Engineer: This site mixes acidic and basic side chains with exposed backbone and small hydrophobic patches, so a binder must match quite different chemistries side by side. The target is a CRM domain-containing protein from Pseudomonadota.

Target sequence: MTDTKLNTKEILELKARAHHLHPVVMVGQQGLTDAVIKETDAALTAHELIKVRVFGDDRAERIEICTALCEAVDAQLVQHIGKLLVLWRKNIEA

Starting nanobody: EVQLVESGGGLVQAGGSLRLFCAASGFTFSDYKFAWLRQAPGKRREWVAYINTVGLPRYADSVRDRFTISRDNAKNTVSLQMNSLKPEDTAIYFCAAIDRYVALGRYDEDAIDHWGQGTQVTVSS

Backbone model:
Amino acid sequence: MTDTKLNTKEILELKARAHHLHPVVMVGQQGLTDAVIKETDAALTAHELIKVRVFGDDRAERIEICTALCEAVDAQLVQHIGKLLVLWRKNIEA
Amino acid sequence: EVQLVESGGGLVQAGGSLRLFCAASGFTFSDYKFAWLRQAPGKRREWVAYINTVGLPRYADSVRDRFTISRDNAKNTVSLQMNSLKPEDTAIYFCAAIDRYVALGRYDEDAIDHWGQGTQVTVSS
Repeated sequence: MTDTKLNTKEILELKARAHHLHPVVMVGQQGLTDAVIKETDAALTAHELIKVRVFGDDRAERIEICTALCEAVDAQLVQHIGKLLVLWRKNIEA
Repeated sequence: EVQLVESGGGLVQAGGSLRLFCAASGFTFSDYKFAWLRQAPGKRREWVAYINTVGLPRYADSVRDRFTISRDNAKNTVSLQMNSLKPEDTAIYFCAAIDRYVALGRYDEDAIDHWGQGTQVTVSS
């Protein structure tokens, strides 16, 4: 039985790497737009581990955006603290 | 019953093109992500192309700019357009379905819920 999810050790290592990252994608008042999805996909392709800032004061709405974004770009959620998401996705190896 | 049925394989000259199709049935197509994997004789199976539920594609470097994966949610089909084919592309090509909630952080075959039987592509020089 092979697990495709990140295990606890892997998540801790990614959190440590992400601690000093600045957000490279902003999800603004317009929410999860096609442009945001494409920008997030491009950032994950370039960096594999990124930080995203989600605008808004409603925590439930931010969680919904987080879930939808992760699904749209096939990223694993490493961390969600306040308005910041840490996303991870590897590229297909040649 | 769940089925993935590939078609469109065959023999083609190097530099030519082929289009593979994968017809899916027995499950809610829009709840799945799809990939094409290939296995050349004597080699490990490798991921070639991938497309998620919203139609965002990803490709192995060896096929980038030559292959295009697409999905048609109305017809429940996935396709792979293969251009500028090389003898190195000779392989059995498999369509694969992955549940929308499985994150592909690592391209592990254990993530695949359903497999097609494969279609042979042979590229002659």

Analyst: Every structure and outcome here is a computed prediction, with no laboratory measurement behind it. Numbering runs sequentially along each chain, without an antibody scheme. Initially, binder Lys33, Tyr50, Asn52 and Arg58 surround target Asp74, while CDR3 reaches the target's N-terminal segment.

Engineer: What does Tyr59→Met + Ala103→Val + Leu104→Ile do?

Analyst: In CDR2, Tyr59 grazes target Ile92; in CDR3, Ala103 rests against target Gln76 and Leu104 brushes Asp74. The variant is a better predicted binder and becomes the baseline. Val103 makes a backbone hydrogen bond to target Thr4 and meets Lys5, while Met59 and Ile104 hardly engage. Branched side chains may steady CDR3, though no change is isolated.

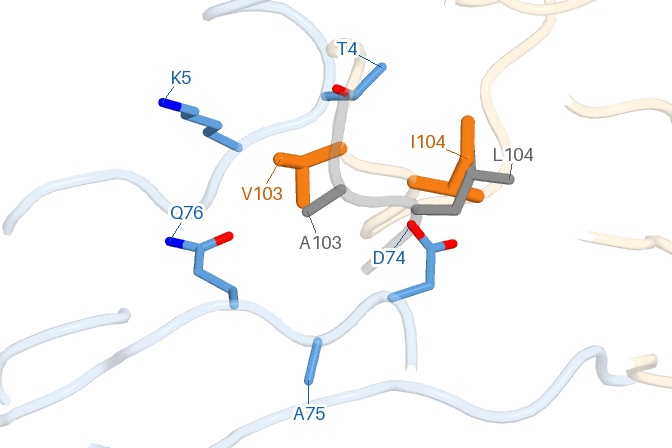
Ala103→Val + Leu104→Ile near target Thr4, Lys5 and Gln76, with old side chains gray, new ones orange and target residues blue. Only one of the repeated predictions is pictured each time, with dashes for its possible hydrogen bonds; the text counts only contacts that most of the models share.

Engineer: And Leu56→Tyr + Asp99→Leu + Gly105→Ser?

Analyst: CDR2's Leu56 lies against target Asp41 and Val73. In CDR3, Asp99 has no stable partner and Gly105 skims target Thr4, Trp88 and Lys90. This is a poorer predicted binder. Tyr56 shifts to target Ile37, Ser105 bonds to Thr4's backbone and meets Trp88, and Leu99 stays unengaged. Binder Asn52 loses its Asp74 packing, so disturbing CDR2 may outweigh the gains.

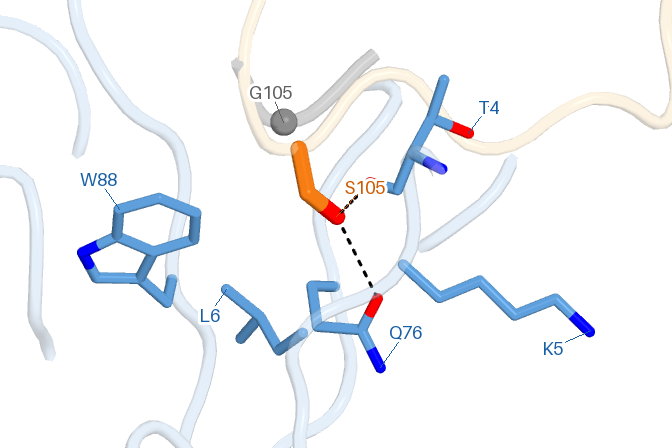
Gly105→Ser beside target Thr4, Leu6 and Trp88.

Engineer: What about Ala111→Asp, where CDR3 only grazes target Thr4?

Analyst: That gives a better predicted binder, and it is carried forward. Asp111 forms a salt bridge with target Lys5, which probably more than compensates for binder Val103 losing its hydrogen bond.

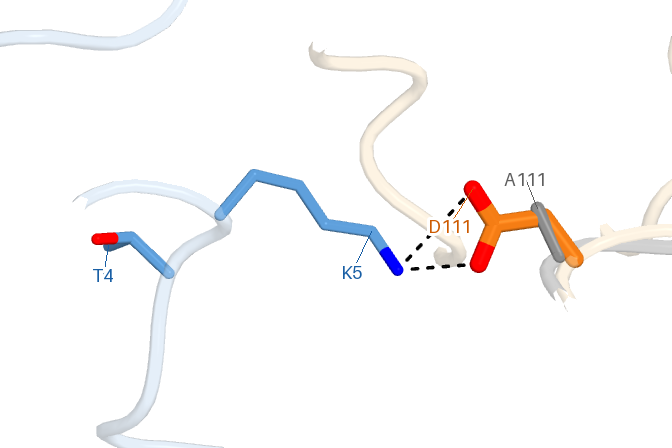
Ala111→Asp with target Thr4 and Lys5.

Engineer: How does Leu56→Asn + Val103→Glu + Tyr107→Gly fare?

Analyst: Leu56 contacts target Asp41 and Val73, and Val103 contacts Lys5 and Gln76. CDR3's Tyr107 lies along target Lys90, Asn91 and Ile92, hydrogen-bonding to Lys90's backbone. The variant is a far poorer predicted binder, with no reliable placement. Replacing three packing side chains plausibly strips away too much support.

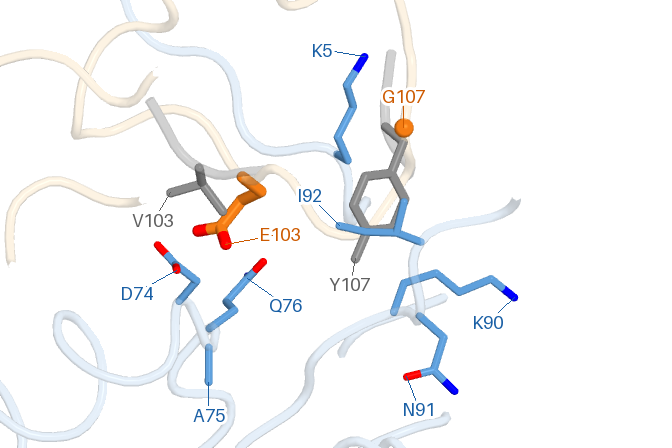
Val103→Glu + Tyr107→Gly near target Lys5, Gln76, Lys90 and Ile92.

Engineer: And Asn52→Thr + Tyr101→Ser + Gly105→Val?

Analyst: CDR2's Asn52 bonds to target Ala72's backbone, CDR3's Tyr101 has no steady partner, and Gly105 makes only glancing contacts. The result is a better predicted binder and the new baseline. Thr52 keeps the bond and adds packing against Ala72, Val105 reaches target Leu6, and Ser101 stays free. Binder Thr53 also gains a hydrogen bond to target Glu71. Added nonpolar contact may help, but the changes' effects cannot be separated.

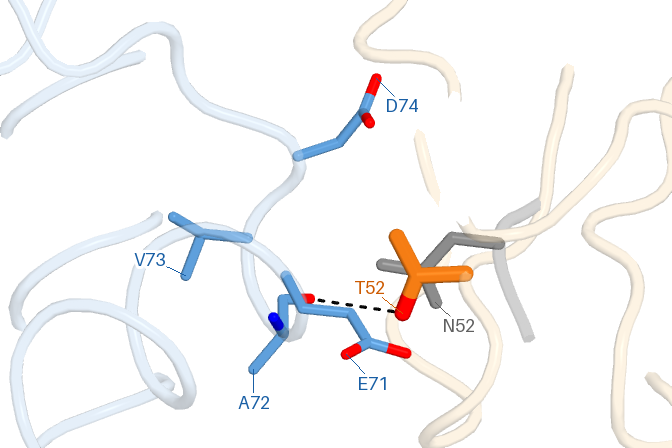
Asn52→Thr beside target Glu71, Ala72 and Asp74.

Engineer: What follows from Arg58→Tyr + Ser101→Met + Val102→Ile?

Analyst: CDR2's Arg58 leans on target Arg89 despite their like charges; Ser101 is free and Val102 brushes target Asp74. This is a much poorer predicted binder. Tyr58 hydrogen-bonds to target Asp41, Arg89 and Val73's backbone, while the other changes add nothing. Binder Thr52, Ala60 and Val103 each lose some packing, suggesting local gains at the expense of overall fit.

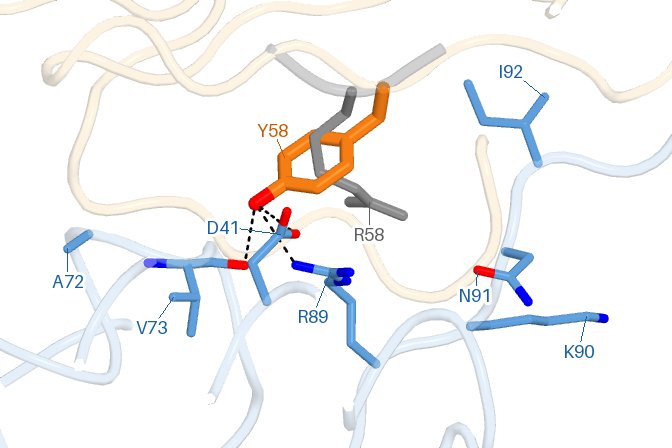
Arg58→Tyr among target Asp41, Val73 and Arg89.

Engineer: And Arg100→Ser + Ser101→Thr + Tyr107→Phe, all in CDR3?

Analyst: Arg100 forms a salt bridge with target Glu71, Ser101 is free, and Tyr107 holds target Lys90 through Ile92. A far poorer predicted binder results. Ser100 and Thr101 merely graze Glu71, Phe107 has no lasting contact, and binder Thr52 and Thr53 lose their hydrogen bonds. Tyrosine's hydroxyl may be what anchors that ring.

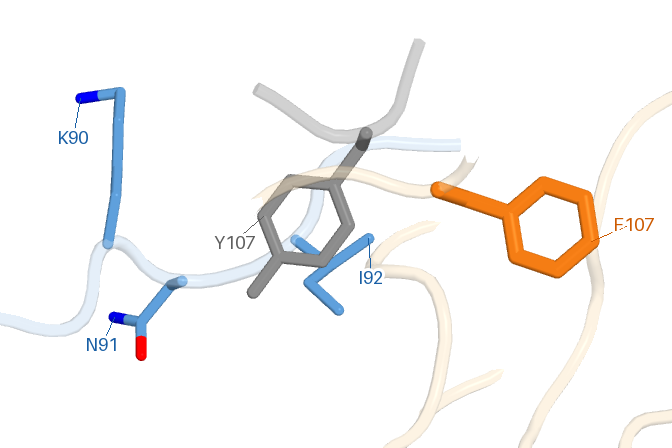
Tyr107→Phe with target Lys90, Asn91 and Ile92.

Engineer: Binder Ile104 bonds to target Asp74 through its backbone. What does Ile104→Val do?

Analyst: It makes a poorer predicted binder. That bond survives and binder Arg58 gains a salt bridge to Asp74, but Thr52 leaves target Ala72 and Tyr50 leaves target Ile92. Isoleucine's extra carbon may support the fit indirectly.

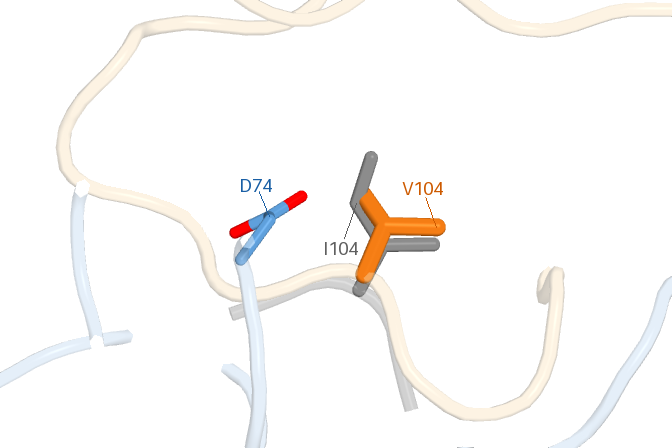
Ile104→Val beside target Asp74.

Engineer: And Arg100→Lys, at the salt bridge to target Glu71?

Analyst: Predicted binding is about the same, so the baseline keeps arginine. Lys100 only brushes Glu71, which suggests that a tight salt bridge is dispensable, at least while the positive charge remains.

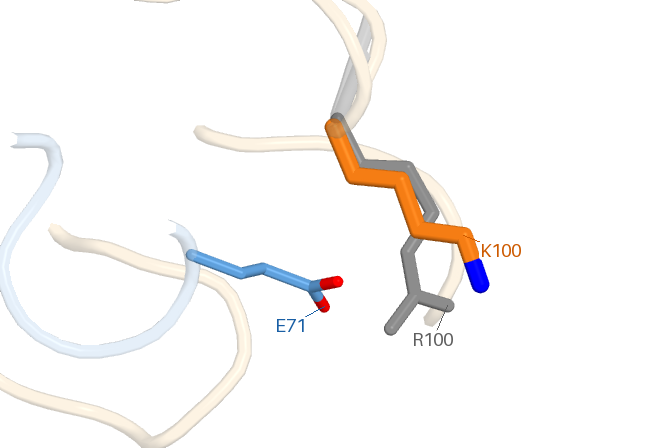
Arg100→Lys beside target Glu71.

Engineer: What about Tyr50→Gly + Arg58→Asn + Ile104→Met?

Analyst: CDR2's Tyr50 hydrogen-bonds to target Asp74 and lies against it and Ile92. Arg58 meets target Arg89, and Ile104's backbone also holds Asp74. This is a far poorer predicted binder that finds no dependable pose. Losing the tyrosine's ring and hydroxyl is one plausible cause.

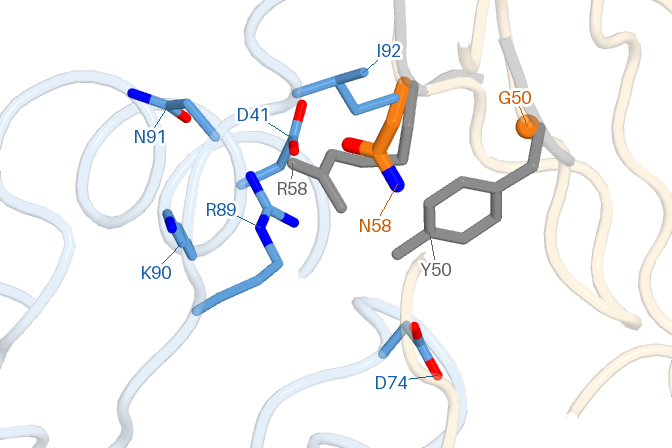
Arg58→Asn + Tyr50→Gly overlaid on the baseline pose, near target Asp74, Arg89 and Ile92.

Engineer: And Arg100→Tyr + Ser101→Tyr + Val105→Asp?

Analyst: Arg100 pairs with target Glu71, Ser101 is free, and Val105 touches target Leu6. The variant is a much poorer predicted binder. Neither tyrosine engages, and binder Thr52 loses target Ala72. Asp105 moves to target Trp88 and Arg89, bonding backbone to backbone with Lys90. A carboxylate probably suits the Leu6 patch badly.

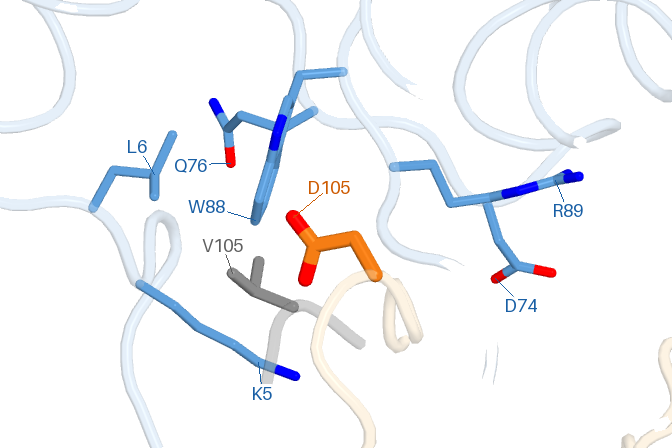
Val105→Asp among target Leu6, Trp88 and Arg89.

Engineer: How about Met59→Tyr + Ile104→Gln + Val105→Gly?

Analyst: Those binder residues respectively graze target Ile92, bond to Asp74 and touch Leu6. Together the changes give a far poorer predicted binder. Tyr59 and Gln104 preserve the old contacts, but Gly105 trades Leu6 for a backbone bond to target Lys90. Lost hydrophobic packing, including binder Tyr50's against Ile92, may be responsible.

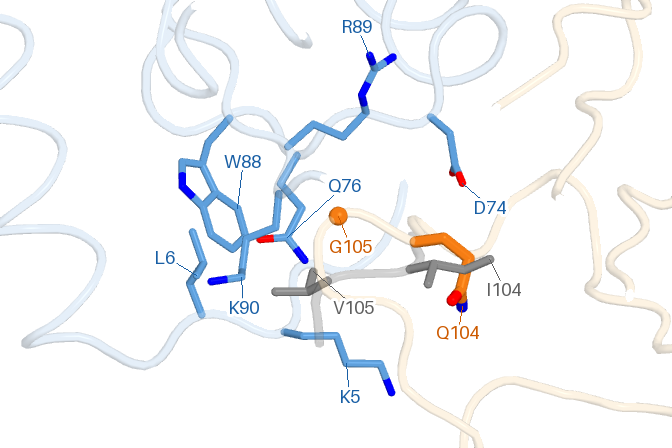
Val105→Gly + Ile104→Gln near target Leu6, Asp74 and Lys90.

Engineer: CDR2's Val54 sits against target Ala72. What happens with Val54→Leu?

Analyst: It is a far poorer predicted binder. Leu54 still touches Ala72, but binder Thr52 loses its hold there and Tyr50 loses target Ile92. Despite new contacts with target Asp74 and Ala94, the longer side chain seems to push CDR2 out of position.

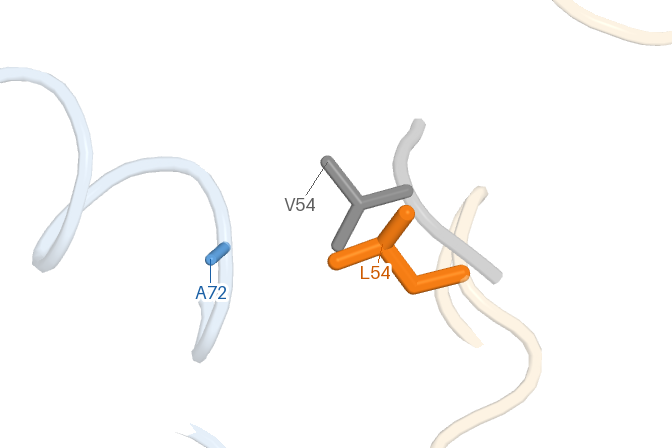
Val54→Leu beside target Ala72.

Engineer: And Tyr50→Glu + Ser101→Arg + Tyr107→Phe?

Analyst: The tyrosines hold target Asp74 and the stretch from Lys90 to Ile92, while Ser101 is free. This is a much poorer predicted binder, without a trustworthy pose. Glu50 would plausibly repel Asp74, and Phe107 lacks a hydroxyl for hydrogen bonding.

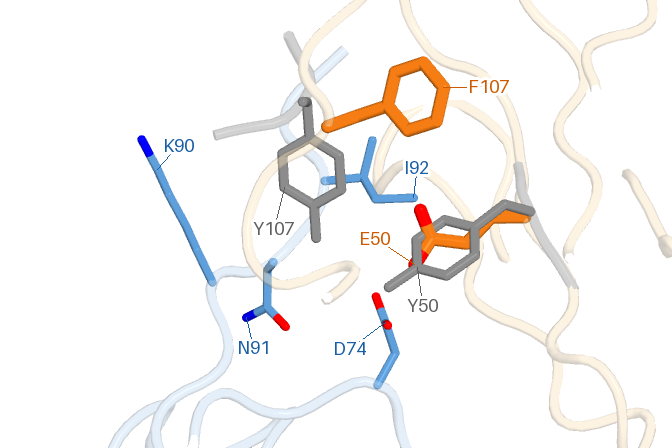
Tyr107→Phe + Tyr50→Glu overlaid on the baseline pose, near target Asp74, Lys90 and Ile92.

Engineer: What of Arg58→Asp + Val102→Lys + Val103→Asn?

Analyst: Arg58 meets target Arg89, Val102 skims target Asp74, and Val103 covers target Ala75 and Gln76. A far poorer predicted binder emerges, with its placement uncertain. The new charges look complementary on paper, and there are no dependable contacts to explain the result.

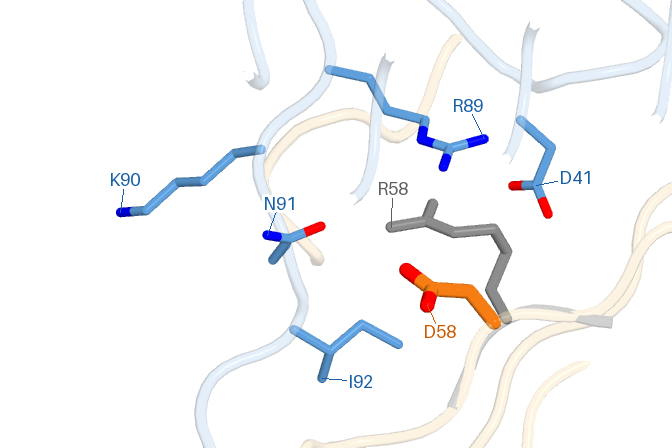
Arg58→Asp overlaid on the baseline pose, near target Asp41 and Arg89.

Engineer: And Val105→Leu, at the contact with target Leu6?

Analyst: It is a comparable predicted binder, so valine stays. Leu105 keeps Leu6 and adds target Lys5 and Gln76, while the binder's framework Ala60 loses target Ala94. This patch appears to accept either aliphatic side chain.

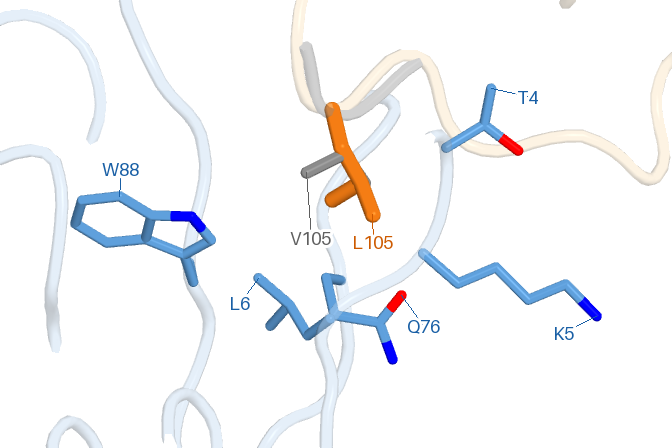
Val105→Leu among target Lys5, Leu6 and Gln76.

Engineer: What about Thr52→Leu + Arg58→Lys + Arg100→Leu?

Analyst: Their target partners are Ala72, Arg89 and Glu71, respectively. The variant is a far poorer predicted binder and has no settled pose. Leucine side chains supply neither threonine's hydrogen bond nor arginine's charge, which may account for it.

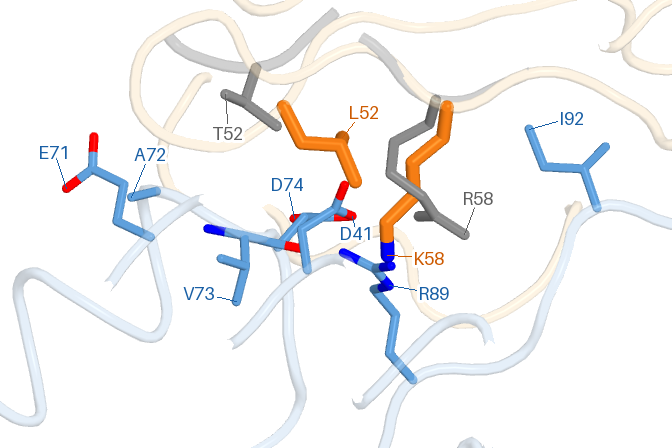
Arg58→Lys + Thr52→Leu overlaid on the baseline pose, near target Ala72, Asp74 and Arg89.

Engineer: CDR3's Arg106 pairs with target Glu10 and bonds to Lys5's backbone. What does Arg106→Gly do?

Analyst: Alone, it makes a far poorer predicted binder. Gly106 holds nothing steadily, so the arginine probably anchors this part of the loop; glycine's flexibility may add to the cost.

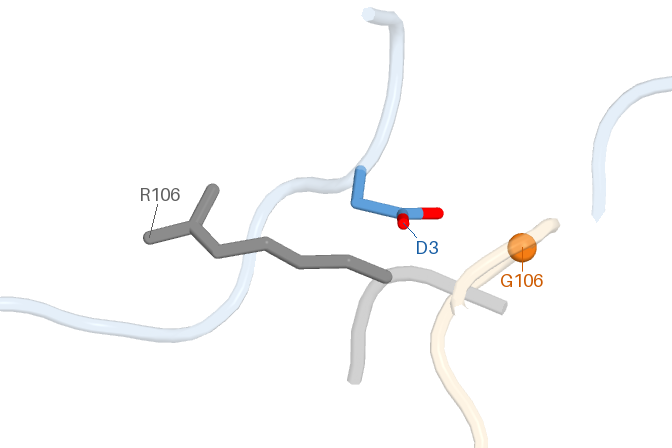
Arg106→Gly near target Asp3, with the baseline binder overlaid on the variant's pose.

Engineer: Which design comes out best, and what does this target want?

Analyst: The best carries Asn52→Thr + Tyr59→Met + Tyr101→Ser + Ala103→Val + Leu104→Ile + Gly105→Val + Ala111→Asp. It is a far better predicted binder than the start, with a confidently modelled interface, although Asp111's salt bridge is no longer among its steady contacts.

Its sequence: EVQLVESGGGLVQAGGSLRLFCAASGFTFSDYKFAWLRQAPGKRREWVAYITTVGLPRMADSVRDRFTISRDNAKNTVSLQMNSLKPEDTAIYFCAAIDRSVVIVRYDEDDIDHWGQGTQVTVSS

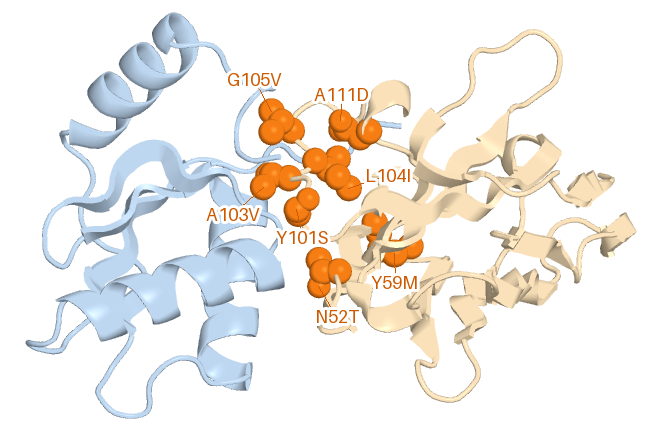
The final complex, with the target pale blue, the binder pale orange and side chains that differ from the start as orange spheres.

Analyst: The predictions favor surrounding target Asp74 with the binder's Lys33 charge, Tyr50 hydroxyl and Ile104 backbone. Beside target Ala72 they favor compact, branched Thr52 and Val54. In CDR3 they favor valine or leucine at 105 against target Leu6, Arg106 against target Glu10, and Tyr107 along target Lys90 to Ile92, with arginine or lysine at 100 and aspartate at 111.

Single changes give the clearest warnings: avoid leucine at binder position 54, valine at 104 and glycine at 106. Replacing Tyr50, Leu56, Arg58 or Tyr107 also looks unfavorable, though only combined changes show this. Extra local contacts tend not to improve predicted binding when CDR2 loses its existing fit.